# An antibody Fv against a Listeria 3D domain-containing protein

The binder, an antibody Fv, covered a largely acidic surface of a 3D domain-containing protein from Listeria. The patch took in a helical stretch, a loop bearing two prolines, neighbouring strands and the C-terminus.

Target: MQVNTEKINKTRDIKKSENSAENDWQTGEFTAYYPANNALQGGTVTAKGDNLCDSLYYHGYQIVAAPPEIPFDTILEIEVDGQVIKAIVRDRGGAIKGNKFDIAMSNKANAYEFGRKNGRWRIVE

Starting Fv: VH: QVQLQQSGTELMRPGASVKISCKAFGYTFTRRSINWMKQRPGQGLDWIGYIITKYGVATNNRKFKGKATLTVDRSSSTAYMELSSLTSEDSAVYYCARLKPLSRYFDYWGQGTLVTVSA VL: DIVLTQSPTYLAVSLGQRATISCRASESVSEGDYHFMHWYQQKPGQPPKLLIYRASNLESGIPARFSGSGSRTDFTLTINPVETDDVATYYCQQGYTNPLTFGSGTKLEIK

Predicted structure:
Amino acid sequence: MQVNTEKINKTRDIKKSENSAENDWQTGEFTAYYPANNALQGGTVTAKGDNLCDSLYYHGYQIVAAPPEIPFDTILEIEVDGQVIKAIVRDRGGAIKGNKFDIAMSNKANAYEFGRKNGRWRIVE
Amino acid sequence: QVQLQQSGTELMRPGASVKISCKAFGYTFTRRSINWMKQRPGQGLDWIGYIITKYGVATNNRKFKGKATLTVDRSSSTAYMELSSLTSEDSAVYYCARLKPLSRYFDYWGQGTLVTVSA
Amino acid sequence: DIVLTQSPTYLAVSLGQRATISCRASESVSEGDYHFMHWYQQKPGQPPKLLIYRASNLESGIPARFSGSGSRTDFTLTINPVETDDVATYYCQQGYTNPLTFGSGTKLEIK
């Protein structure tokens, strides 16, 4: 399934949203991934070199993959299913563009249970 | 109208600790992190770290691990940096600054606080 | 850590001429067209003042004689024409990843 990221992002780009409005909630689509398949021991290394088999967290924030216009080490709040996740951008993905994010999870079962969900996100830092 | 006002010059002895304040005006304090920079005389700028004012959670550059402790008082819109176990290497001007989200540049800076550690 | 190397360290330029300052990053600070490189001016006894953000965007209130360009690892600040008020030290800063880092600085003088 292809998400039209231009439609989701048309009201703003990073240059035009560099005022206080960039802290406001925005809608987004969230998937999950897990460390597997690309390592004999199930380990996956993020774009910034984090080993997800060691931890899903960086400095206490849950690791996510984010679109390229959001720089690495950005702190986000992600709200899905009435839960708020404090997240940090440490990763990228070819399909992770627009308002689509991929949340690091411990294993295949947790990632599949999460599935694909709509929610909200905002920049904290 | 946005302003960051830092506490005044500190004259310190080696081994002491000093706490520098940075009071924010003209914006919602919890919507922006406060970052701290060190500048030794005639030299460039080192990023010490930042504190997420909403959470009260800090992250330091590893160069300053164990040296700088960052805190906030949300009720007074004030950020603090405490420098411990002072040596002459800590003599510098220290700045607080507000980070612009997404682009991650510093749009407003405090006036700076000179810390002098004399033998 | 991303190291930002500025050149030259010292720059002497005649009034009315062009000054060009380079900042080279040890790793790319760009994602496609998004450049996380910024420029500041600092005069003695003052905090740095933002001039250019995201490589080429002029900050509000900064004279149009300041401009920026570049991508990935190579960035340039241009001052044209140079005026006496431009005597200062200039720093680049990357916002791409932690730790946030500043360039070594370029001191501009009028010759």

All structures were modelled, and their effects on binding were predicted rather than measured. Numbering runs sequentially along each chain, not by an antibody scheme. Each round began from the best design so far, the parent.

## Round 1: light-chain G95D+T97W

The predicted effect of light-chain G95D+T97W on binding was strongly negative. T97 had hydrogen-bonded to target K48 and D73, while G95 grazed target P71. The variant could not be placed reliably. Lost hydrogen bonds, crowding or added negative charge could each have been responsible, and the parent stayed.

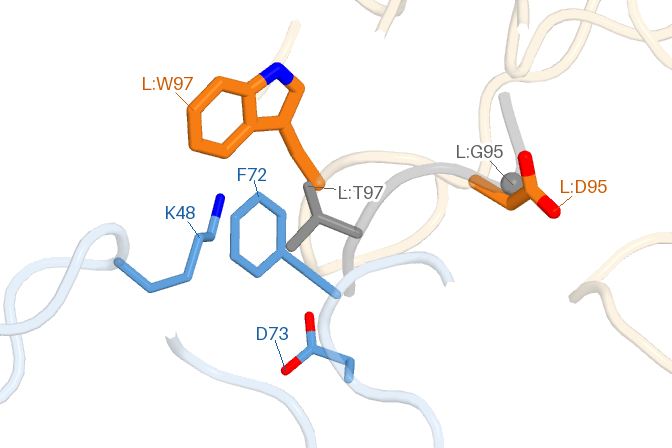
Light-chain G95D+T97W laid onto the parent's pose near target K48, F72 and D73, with old side chains gray, new ones orange and target residues blue. Only one of the repeated predictions is pictured each time, with dashes for its possible hydrogen bonds; a bond that most other predictions lack is treated as absent in the text.

## Round 2: heavy-chain L99D+R104L

Here is what heavy-chain L99D+R104L did: it sharply lowered predicted affinity. L99 had rested against target E125, and R104 had lain on target P71 while hydrogen-bonding to the F72 backbone. No trustworthy pose emerged, and the pair was dropped. Aspartate may have repelled the glutamate, and a leucine side chain cannot donate arginine's hydrogen bond.

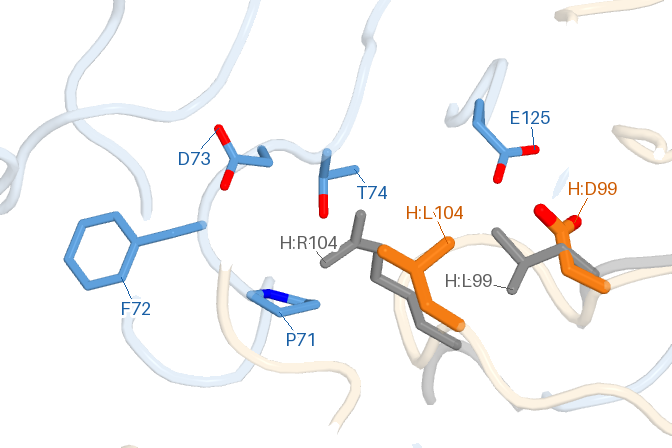
Heavy-chain L99D+R104L laid onto the parent's pose near target P71, F72 and E125.

## Round 3: light-chain Y96T

Consider light-chain Y96T. Relative to the parent, predicted affinity fell steeply. The tyrosine had met target F72 through both packing and a backbone-to-backbone hydrogen bond. The variant found no convincing pose and was discarded. Since threonine keeps the same backbone groups, the missing ring was the likelier cause.

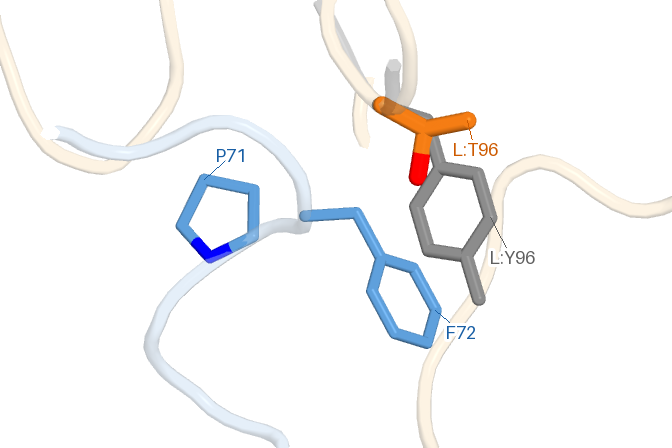
Light-chain Y96T laid onto the parent's pose beside target P71 and F72.

## Round 4: heavy-chain P101K + light-chain N98Y

Heavy-chain P101K + light-chain N98Y sent predicted binding up against the parent. Proline had touched only target E22; lysine also reached target I123 and V124, hydrogen-bonding to their backbones. Light-chain Y98 stayed against target D73, trading a backbone hydrogen bond there for a bond to target E125. Heavy-chain R104 gained a bond to target T74, although light-chain T97 lost its bond to D73. Either longer side chain might have helped, and both were carried forward.

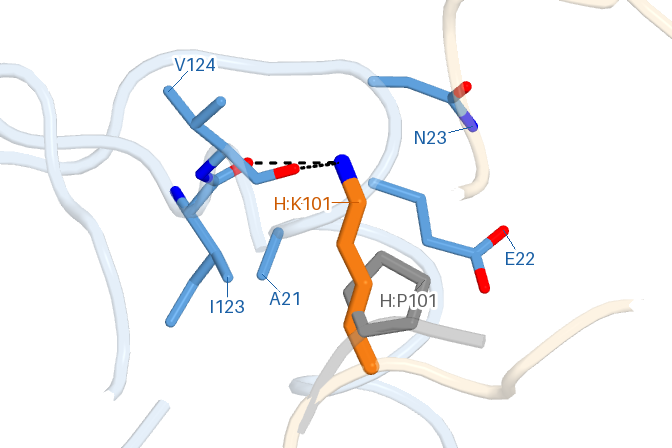
Heavy-chain P101K with target E22, I123 and V124.

## Round 5: heavy-chain T28I + light-chain F36W

Following heavy-chain T28I + light-chain F36W, the complex showed improved predicted binding. Heavy-chain position 28 made no lasting contact before or after. Tryptophan kept phenylalanine's contact with target P71 and extended to E69, while light-chain Y34 picked up target P68. The broader ring seemed the likelier contributor, though this round could not separate the swaps. Both entered the parent.

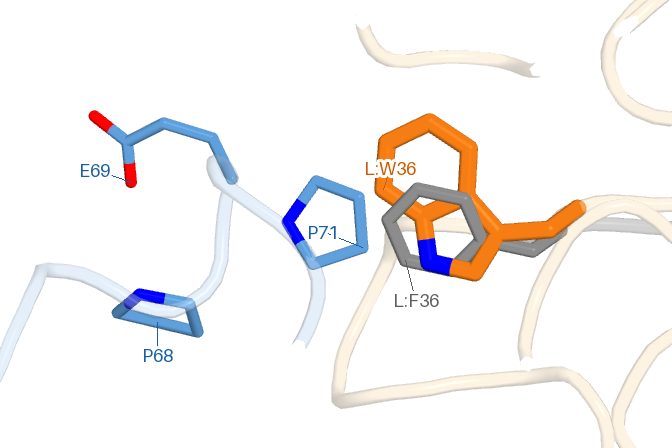
Light-chain F36W with target P68, E69 and P71.

## Round 6: light-chain Y34A+Y53E

The effect of light-chain Y34A+Y53E on computed binding was roughly neutral. Alanine gave up the tyrosine's packing against target P68 and E69, and framework position 53 had no stable contact in either form. Light-chain W36 also lost target E69. The contacts did not explain why these losses cost so little. The parent was kept.

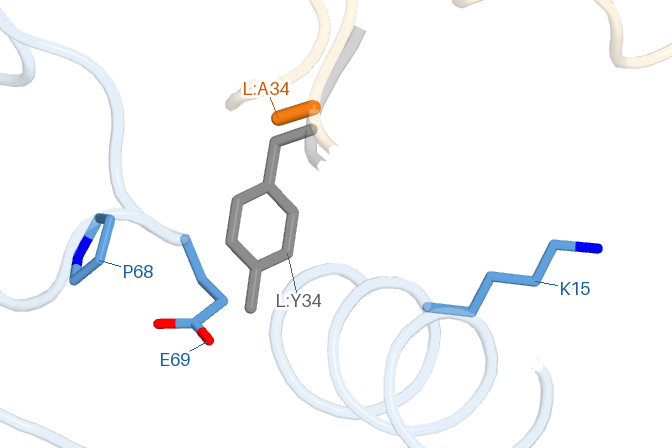
Light-chain Y34A with target K15, P68 and E69.

## Round 7: heavy-chain S33I

Here is what heavy-chain S33I did: it left predicted affinity about unchanged. Isoleucine still touched target E125 but lacked serine's hydrogen bond. That glutamate instead gained a salt bridge from heavy-chain R104 and a hydrogen bond from light-chain Y98, which perhaps compensated. The swap was not adopted.

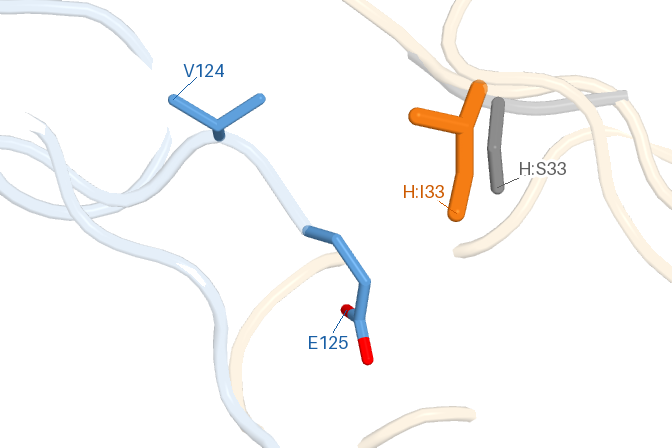
Heavy-chain S33I with target V124 and E125.

## Round 8: heavy-chain K100R + light-chain W36F

Consider heavy-chain K100R + light-chain W36F. Expected affinity dropped below the parent's. Lysine had leaned on target E18, whereas arginine hydrogen-bonded to target N19 and formed a salt bridge with E22. The smaller light-chain ring kept target P71 but lost E69. That loss may have outweighed the new polar contacts, and neither swap was retained.

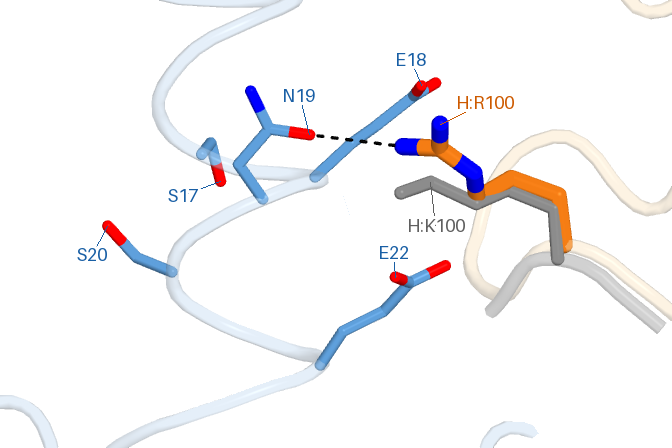
Heavy-chain K100R with target E18, N19 and E22.

## Round 9: light-chain R54Y

With light-chain R54Y on the binder, predicted binding went up. Arginine's salt bridge to target E18 gave way to tyrosine packing against target I14. Light-chain Y53 also gained a hydrogen bond to target K15, and heavy-chain K101 one to the backbone of target E22. Covering a hydrophobic spot on the helix was plausibly worth more than an ion pair competing with water. This became the parent.

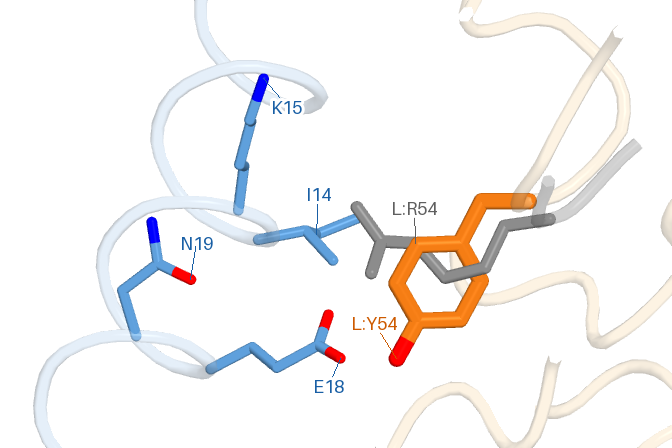
Light-chain R54Y with target I14, K15 and E18.

## Round 10: heavy-chain S33I+I52M

Following heavy-chain S33I+I52M, the complex showed weaker modelled binding. Isoleucine again removed the hydrogen bond to target E125, while methionine kept its contact with E125 and added target I75. Heavy-chain K101 lost its bond to the target E22 backbone. S33I alone had been neutral in an earlier parent, so the methionine, the pairing or the new background could have been responsible. The parent stood.

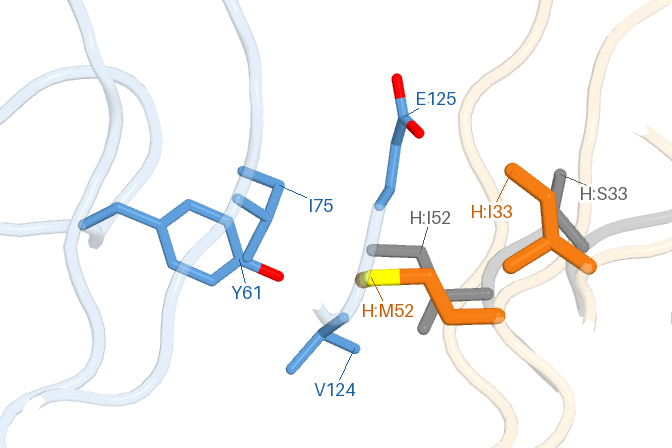
Heavy-chain S33I+I52M with target I75, V124 and E125.

## Round 11: light-chain Y98N

The predicted effect of the reversion light-chain Y98N was negative. Asparagine recovered its backbone hydrogen bond to target D73, and light-chain T97 bonded again to target K48 and D73. However, heavy-chain R104 lost its bond to target T74, and light-chain D33 its packing against target K10. Tyrosine stayed; its bulk apparently supported the wider interface better than those local hydrogen bonds did.

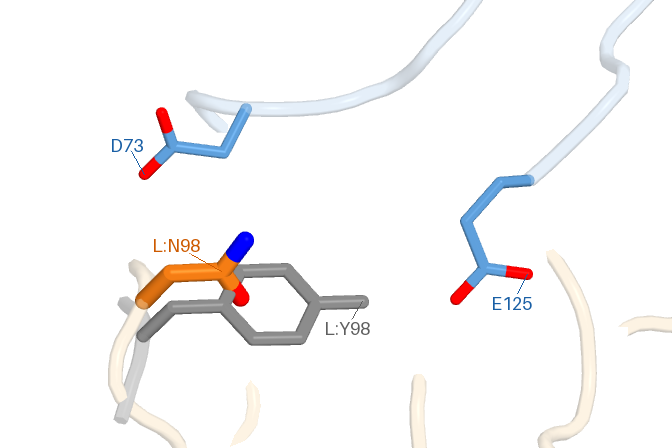
Light-chain Y98N with target D73 and E125.

## Round 12: heavy-chain S33I + light-chain Y98N

Here is what heavy-chain S33I + light-chain Y98N did: it lowered predicted affinity. Asparagine again regained its bond to target D73 while heavy-chain R104 lost target T74. Target E125 lost both the serine's hydrogen bond and packing from heavy-chain Y50 and I52. The reversion alone could have accounted for the decline, and the pair was set aside.

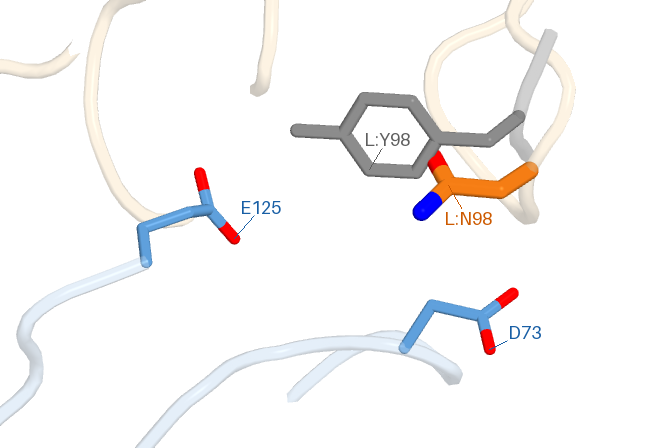
Light-chain Y98N beside target D73 and E125.

## Round 13: heavy-chain L102G

Consider heavy-chain L102G. Relative to the parent, computed affinity was lowered. Leucine had spanned target E18, I70 and I123, linking helix, loop and strand. Glycine only brushed target P71 and I123, the pose shifted, and heavy-chain R32 lost its salt bridge to target E22. The leucine probably served as a hydrophobic anchor, and it remained.

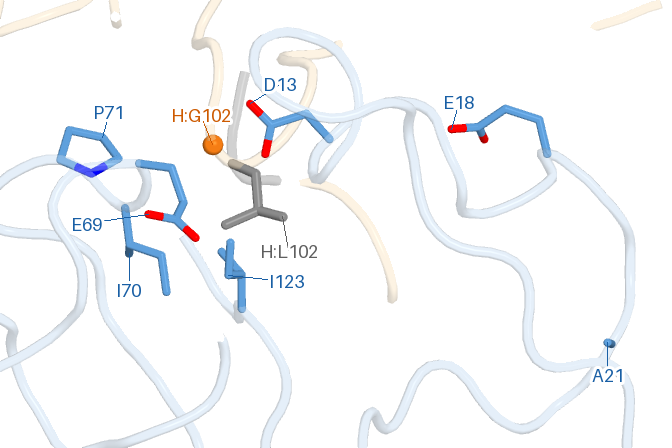
Heavy-chain L102G with target E18, I70, P71 and I123.

## Round 14: heavy-chain S33I+V57M

Heavy-chain S33I+V57M sent predicted binding down against the parent. Methionine settled against target Y61, which valine had scarcely reached, but isoleucine forfeited the hydrogen bond to target E125. Farther away, heavy-chain K101 traded its bond to the target E22 backbone for one to V124, and light-chain Y53 lost its bond to target K15. Those rearrangements may have cost more than the new packing offered. Neither swap was kept.

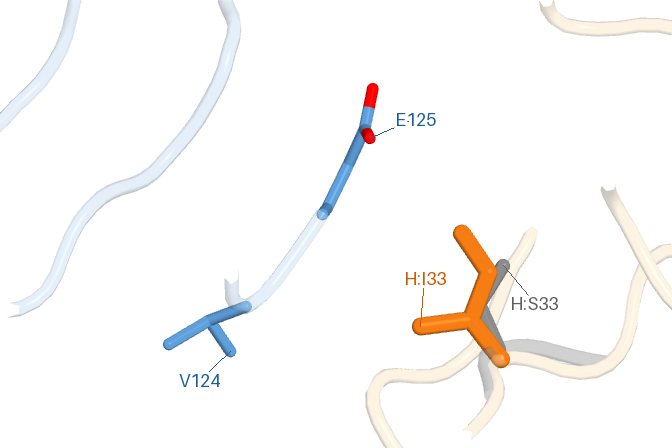
Heavy-chain S33I beside target V124 and E125.

## Round 15: light-chain W36F

Following light-chain W36F, the complex showed impaired predicted binding. Phenylalanine held target P71 but no longer reached E69, and heavy-chain R32 and K101 each lost a contact with target E22. Made alone, this swap suggested that the larger ring mattered, and that losing it could explain round 8 without implicating heavy-chain K100R. Tryptophan stayed.

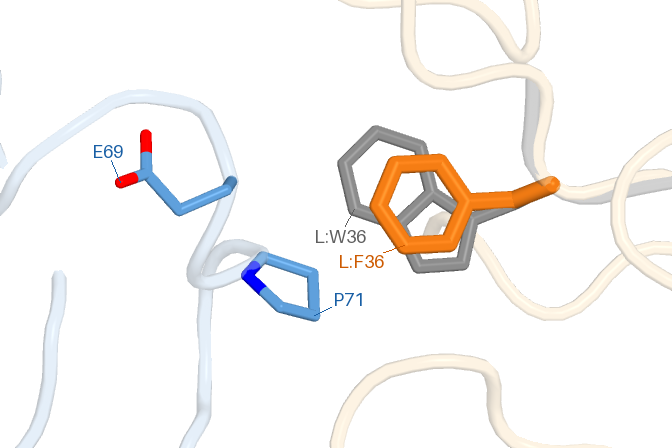
Light-chain W36F near target E69 and P71, with the parent laid onto the new pose.

## The final design

The best design came from round 9, carrying heavy-chain T28I+P101K and light-chain F36W+R54Y+N98Y. It was predicted to bind far better than the start, with a confidently modelled interface.

Final Fv: VH: QVQLQQSGTELMRPGASVKISCKAFGYIFTRRSINWMKQRPGQGLDWIGYIITKYGVATNNRKFKGKATLTVDRSSSTAYMELSSLTSEDSAVYYCARLKKLSRYFDYWGQGTLVTVSA VL: DIVLTQSPTYLAVSLGQRATISCRASESVSEGDYHWMHWYQQKPGQPPKLLIYYASNLESGIPARFSGSGSRTDFTLTINPVETDDVATYYCQQGYTYPLTFGSGTKLEIK

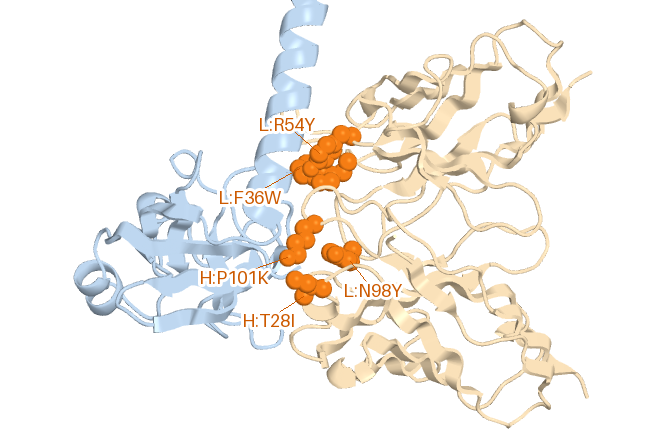
The whole final complex, target pale blue and binder pale orange, with side chains that differ from the start as orange spheres.

## What this target wanted

On the light chain, the predictions favored aromatic rings: W36 across target E69 and P71, Y54 on target I14, Y96 on target F72 and Y98 on target D73. A single-swap comparison supported each.

On the heavy chain, they favored hydrophobic L102 against target I70 and I123. Around it, basic side chains suited the acidic surface and backbone carbonyls: R32 and K100 paired with target E22, K101 bonded to the target E22 and I123 backbones, and R104 to target F72 and T74. None of these basic residues was tested alone.

The predictions argued against shrinking light-chain W36, Y96 or Y98, or heavy-chain L102, and strongly against light-chain G95D+T97W and heavy-chain L99D+R104L, each of which added an acid while removing a hydrogen-bonding contact. Larger or more flexible nonpolar residues at heavy-chain 33, 52 and 57 brought no gain in the combinations tried. At light-chain 54 and 98, a well-placed ring was favored even at the price of a salt bridge or hydrogen bond.